The target is a DUF2892 domain-containing protein from Halogeometricum.

Target sequence: MADPEETADRVASWAVRLLGLAVASGGAFYAEQSRLLGATAVLVGLAVFLFPRQARGVGEGLMNVG

Starting minibinder sequence: SVLMFKKLLKKIINELKKKAKEEAEELIPGIAINIGIIIKAITNIVPLSPGEEKILEEIKKLHKEVEKQVEKGQPKQAAKTAIEIFDLLKLLV

All structures and binding outcomes described here are computed predictions, and none has been measured experimentally.

## Variant 1: I45L

The binder substitution I45L is predicted to be severely damaging. In the starting design, I45 on helix 2 rests against target A31 and A39; with leucine, no reliable binding arrangement emerges. Both side chains are hydrophobic, so shape may matter in this background, although the contacts do not explain so large an effect.

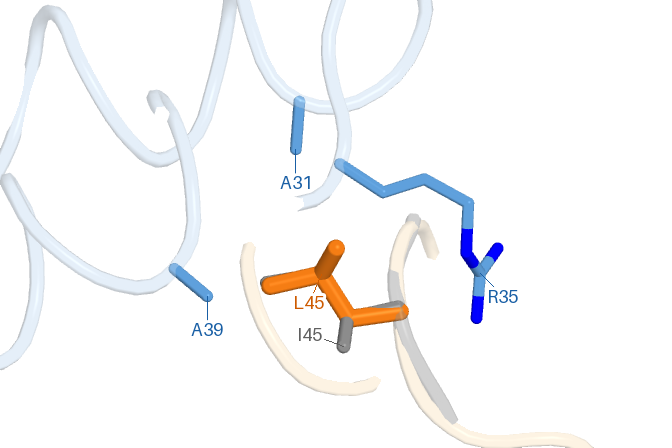
Binder I45L with target A31, R35 and A39, showing the old side chain in gray, the new one in orange and target residues in blue. These views use one predicted model apiece and draw its polar contacts as dashes; the text follows the consensus of the predictions, so the two can differ.

## Variant 2: I12L/L16F/I45L

Predicted binding is improved by I12L/L16F/I45L, which becomes the working design. On helix 1, L12 retains target L43 and L46 and adds A47 and L50, while F16 adds target L46 to F49 and L50. Binder L45 keeps target A31 and A39 and gains packing and a backbone hydrogen bond with R35. Binder I37 loses target L21.

Since I45L alone is damaging, the helix 1 pair makes the difference, probably by covering the hydrophobic surface more fully. The contributions of L12 and F16 cannot be separated.

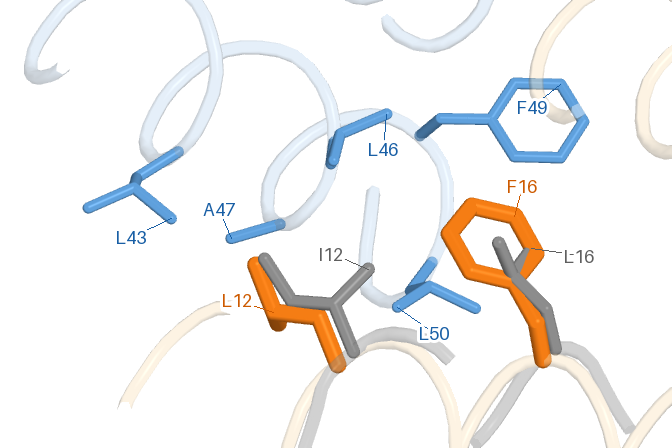
Binder I12L and L16F with target L43, L46, A47, F49 and L50.

## Variant 3: L12F/I33E/L45F

With L12F/I33E/L45F, predicted binding is sharply reduced. Binder L12 and L45 hold the contacts just described, and I33 on helix 2 meets target L21, but the variant cannot be placed with confidence. The aromatic rings may crowd their sites, or glutamate may be poorly accommodated beside a leucine.

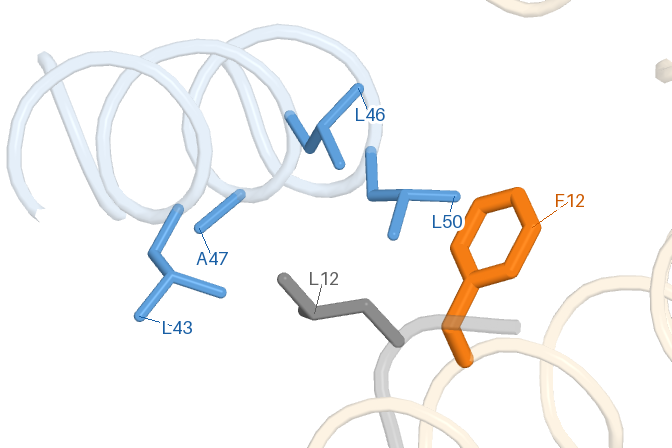
Binder L12F, overlaid on the working design's pose, with target L43, L46, A47 and L50.

## Variant 4: K40D

K40D is predicted to be highly damaging. Binder K40, on helix 2, lies against target A28 and, in the starting design, also forms a salt bridge with target E32. Aspartate yields no dependable complex, plausibly because it shortens the side chain and brings negative charge near that glutamate.

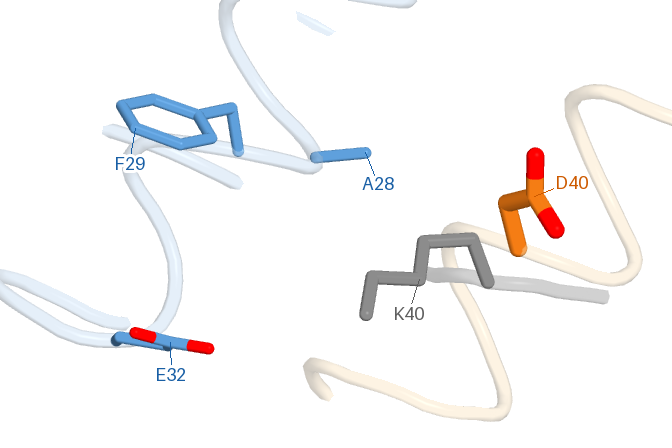
Binder K40D with target A28, F29 and E32.

## Variant 5: L9V

L9V greatly reduces predicted binding. Binder L9, on helix 1, only grazes target L43 and L46, yet valine leaves the binding mode unresolved. Such marginal contacts do not explain the loss; leucine may instead support the binder's own helical packing.

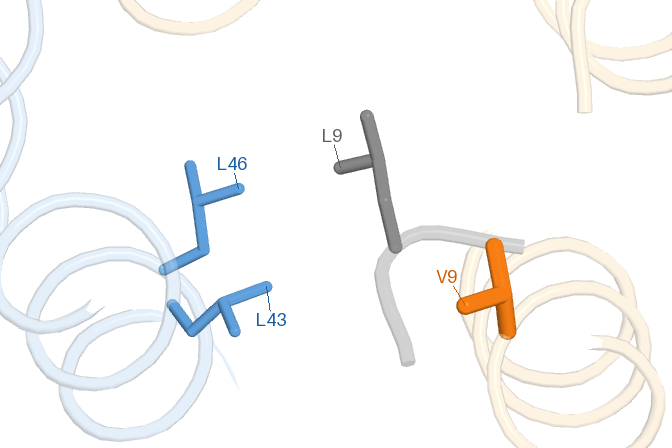
Binder L9V, superimposed on the working design's pose, with target L43 and L46.

## Variant 6: L9A

L9A is also predicted to be strongly damaging. The light contact with target L43 and L46 again gives way to an uncertain placement. Because alanine favors helices, lost side-chain volume is a likelier common cause than valine's weak helix preference.

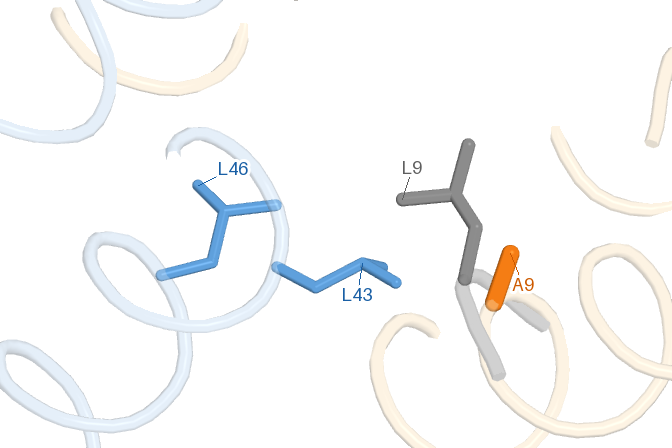
Binder L9A, overlaid on the working design's pose, with target L43 and L46.

## Variant 7: K19V/E26L/L27W

Predicted binding is much reduced with K19V/E26L/L27W. In the working design, K19 on helix 1 brushes target L50. On helix 2, E26 forms a salt bridge with target R10 and lies against W14, while binder L27 meets target W14 and R17. The variant has no credible docked arrangement. Losing the charge pair or introducing a bulky tryptophan could be responsible, but no substitution is isolated.

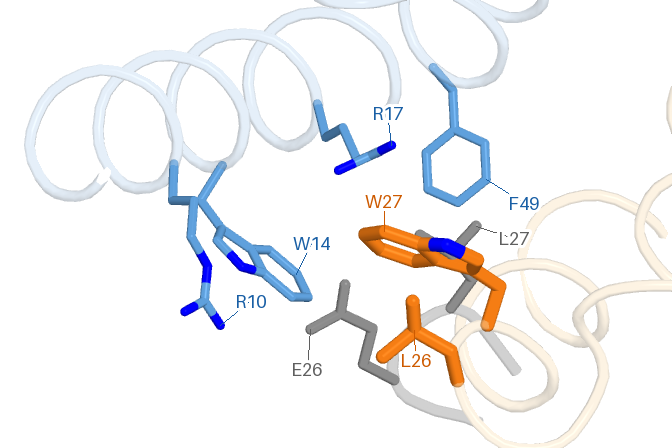
Binder L27W and E26L with target R10, W14, R17 and F49.

## Variant 8: N44V

N44V is predicted to be advantageous and joins the working design. Asparagine at this helix 2 position hydrogen-bonds to the backbone of target A28. Valine instead sits against target A31 and E32 and makes a backbone hydrogen bond with R35. Compact nonpolar packing and the new bond appear to outweigh the lost one.

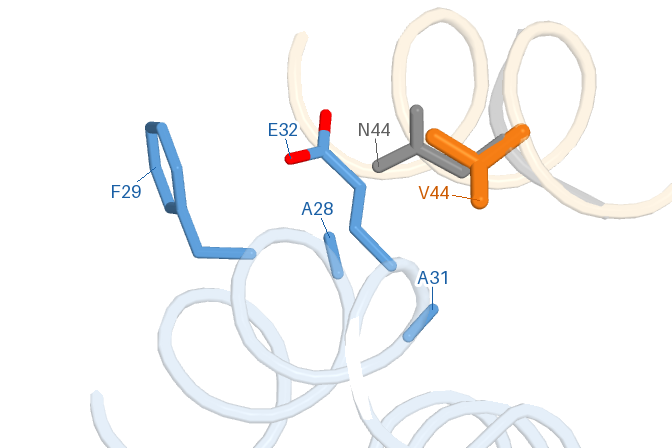
Binder N44V with target A28, F29, A31 and E32.

## Variant 9: N34Y

A large reduction in predicted binding follows N34Y. Binder N34, on helix 2, fits against target L46 and F49, whereas tyrosine gives no well-defined complex. These hydrophobic neighbors could suit an aromatic ring chemically, but there may be too little room for one.

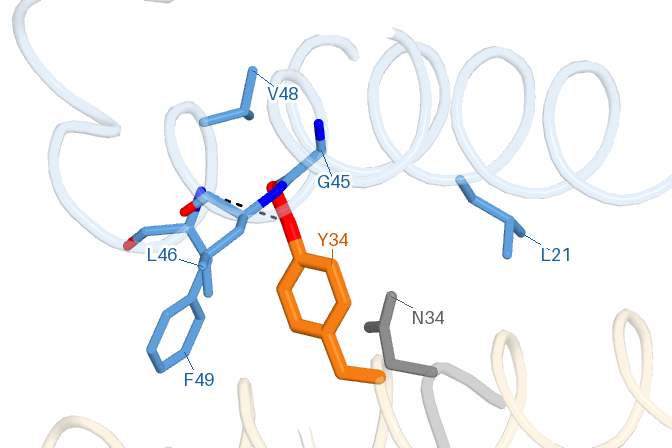
Binder N34Y with target L21, G45, L46, V48 and F49.

## Variant 10: F5M/I38Y/V44I

The combination F5M/I38Y/V44I is predicted to be severely damaging. Beforehand, F5 on helix 1 covers target A39 and L43, I38 on helix 2 meets target L46, and binder V44 engages target A31, E32 and R35. Afterwards, no contacts can be assigned reliably. Crowding by tyrosine is one possible cause, but the other two substitutions may contribute.

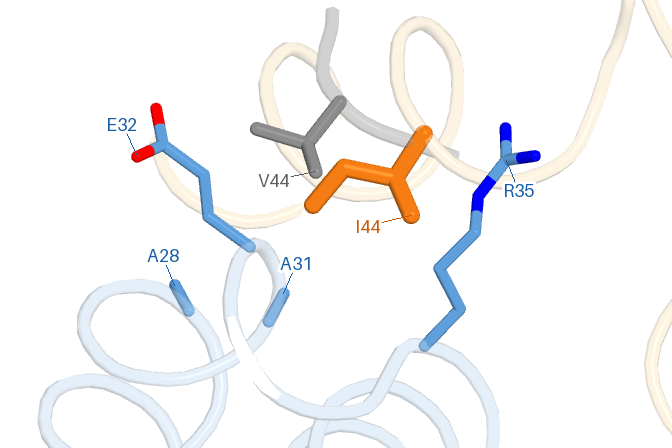
Binder V44I with target A28, A31, E32 and R35.

## Variant 11: L9Q

With L9Q, predicted binding is greatly reduced. Leucine's faint contact with target L43 and L46 is replaced by an unresolved interface. Glutamine is closer to leucine in size than alanine is, but it is polar, so the results at this position suggest a need for both bulk and hydrophobicity.

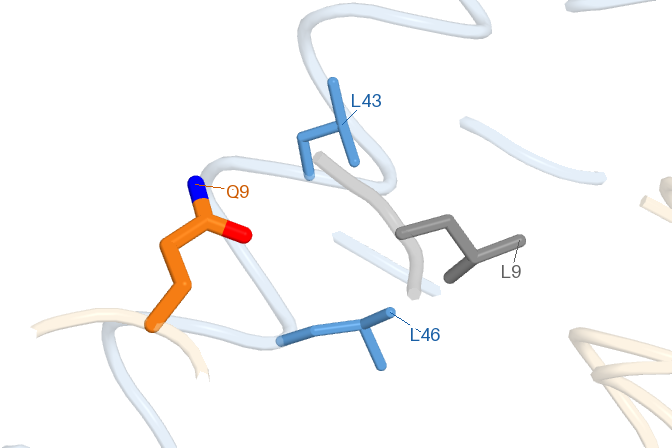
Binder L9Q, superimposed on the working design's pose, with target L43 and L46.

## Variant 12: A24P

The binder substitution A24P improves predicted binding and is carried into the working design. Neither alanine nor proline at this helix 2 position makes lasting contact with the target, but binder E26 gains a hydrogen bond to target W14. Proline restricts the backbone and may help position the nearby glutamate, an indirect effect that the contacts cannot establish.

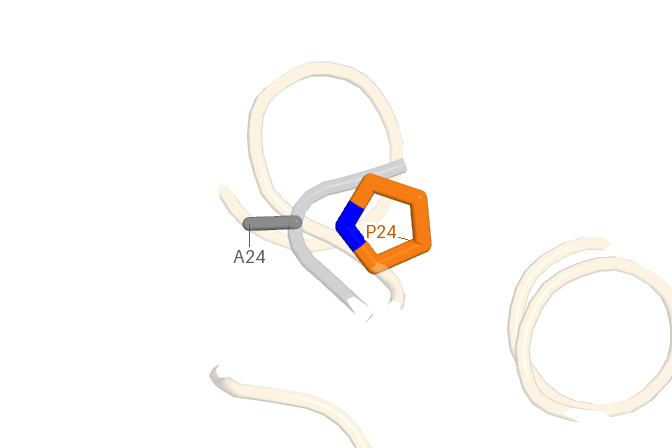
Binder A24P, with no target residue near enough to be drawn.

## Variant 13: L45Y

L45Y is predicted to be damaging. Tyrosine keeps the packing against target R35 and A39, adds G38, and hydrogen-bonds to the backbones of target G27 and A39. It gives up leucine's contact with target A31 and the backbone hydrogen bond with R35. Binder K40 also loses its salt bridge with target E32, and binder V44 loses target A31 and E32. The larger ring seems to gain its contacts at its neighbors' expense.

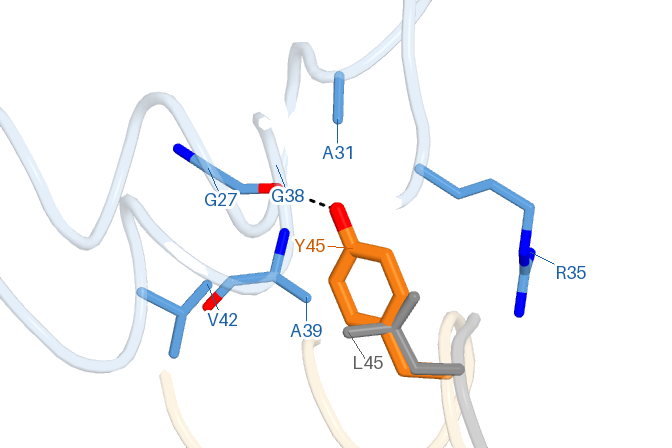
Binder L45Y with target G27, A31, R35, G38, A39 and V42.

## Variant 14: L12I/L27A/N34D

Predicted binding is sharply reduced by L12I/L27A/N34D. The replaced residues span the interface: L12 meets target L43, L46, A47 and L50, binder L27 meets target W14 and R17, and binder N34 meets target L46 and F49. No trustworthy complex remains. Poorer packing at positions 12 and 27, a charge beside hydrophobic residues at 34, or a combination could account for this.

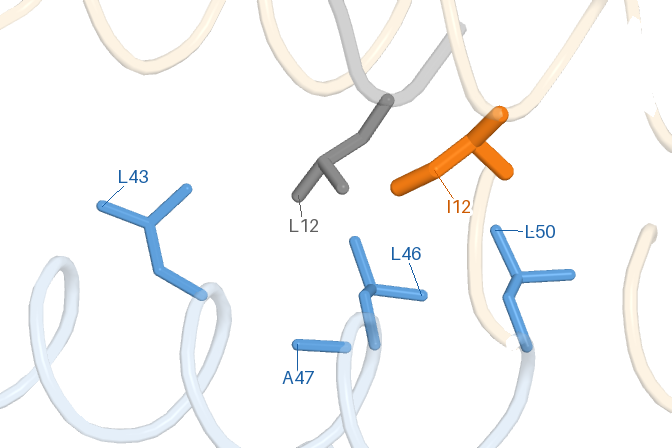
Binder L12I with target L43, L46, A47 and L50.

## Variant 15: A41I

A41I is predicted to be strongly damaging. Both side chains at this helix 2 position touch target V42, but contacts elsewhere change. Binder E26 and L27 lose their packing against target W14, and the E26 hydrogen bond to it disappears. Instead, E26 makes a backbone hydrogen bond with target R17, binder P29 meets target W14, and binder I37 reaches target V42. The added bulk probably shifts the helix across the target.

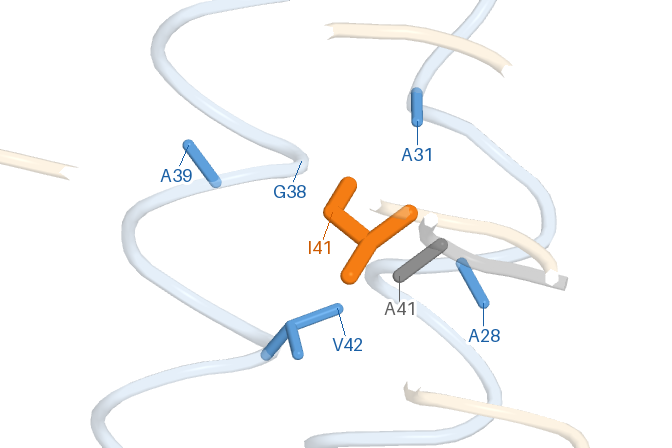
Binder A41I with target A28, A31, G38, A39 and V42.

## Variant 16: A41L

A41L likewise leaves predicted binding much reduced. Leucine reaches target A39 as well as V42, but binder E26 loses its salt bridge with target R10 and its hydrogen bond and packing with W14. Binder E26 and P29 now rest against target R17 and W14, respectively, and binder K19 approaches the like-charged R17. Both larger side chains disturb distant contacts, suggesting that alanine lets the helix seat closely.

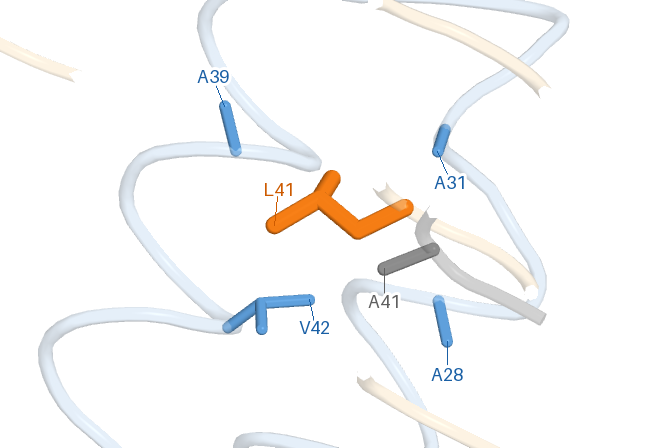
Binder A41L with target A28, A31, A39 and V42.

## The resulting design

The best design is variant 12, which carries I12L/L16F/A24P/N44V/I45L. Its predicted binding is greatly improved over the starting design, and its interface is modelled with confidence.

Final sequence: SVLMFKKLLKKLINEFKKKAKEEPEELIPGIAINIGIIIKAITVLVPLSPGEEKILEEIKKLHKEVEKQVEKGQPKQAAKTAIEIFDLLKLLV

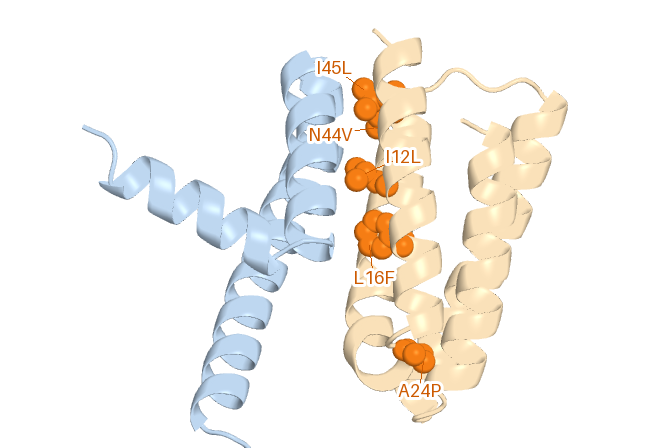
The whole final complex, with the target in pale blue, the binder in pale orange and side chains that differ from the start as orange spheres.

The predictions favor a binder that lays two helices across a largely hydrophobic surface. On helix 1, nonpolar F5, L8, L12 and F16 cover target A39, L43, L46, A47, F49 and L50, with binder E15 against target L50 and F51. On helix 2, I33, I37 and I38 supply aliphatic packing, while compact residues are preferred at 34, 41 and 44: asparagine, alanine and valine, respectively. Leucine suits position 45 in the company of L12 and F16.

Complementary charges flank this core, with binder E26 facing target R10 and binder K40 facing target E32, while binder E26 and L27 also engage target W14. Binder L9 and P24 are favored despite little or no direct contact. The predictions argue against smaller or polar residues at 9, negative charge at 40, and added bulk at 34, 41 or 45, even where a larger side chain makes new contacts of its own.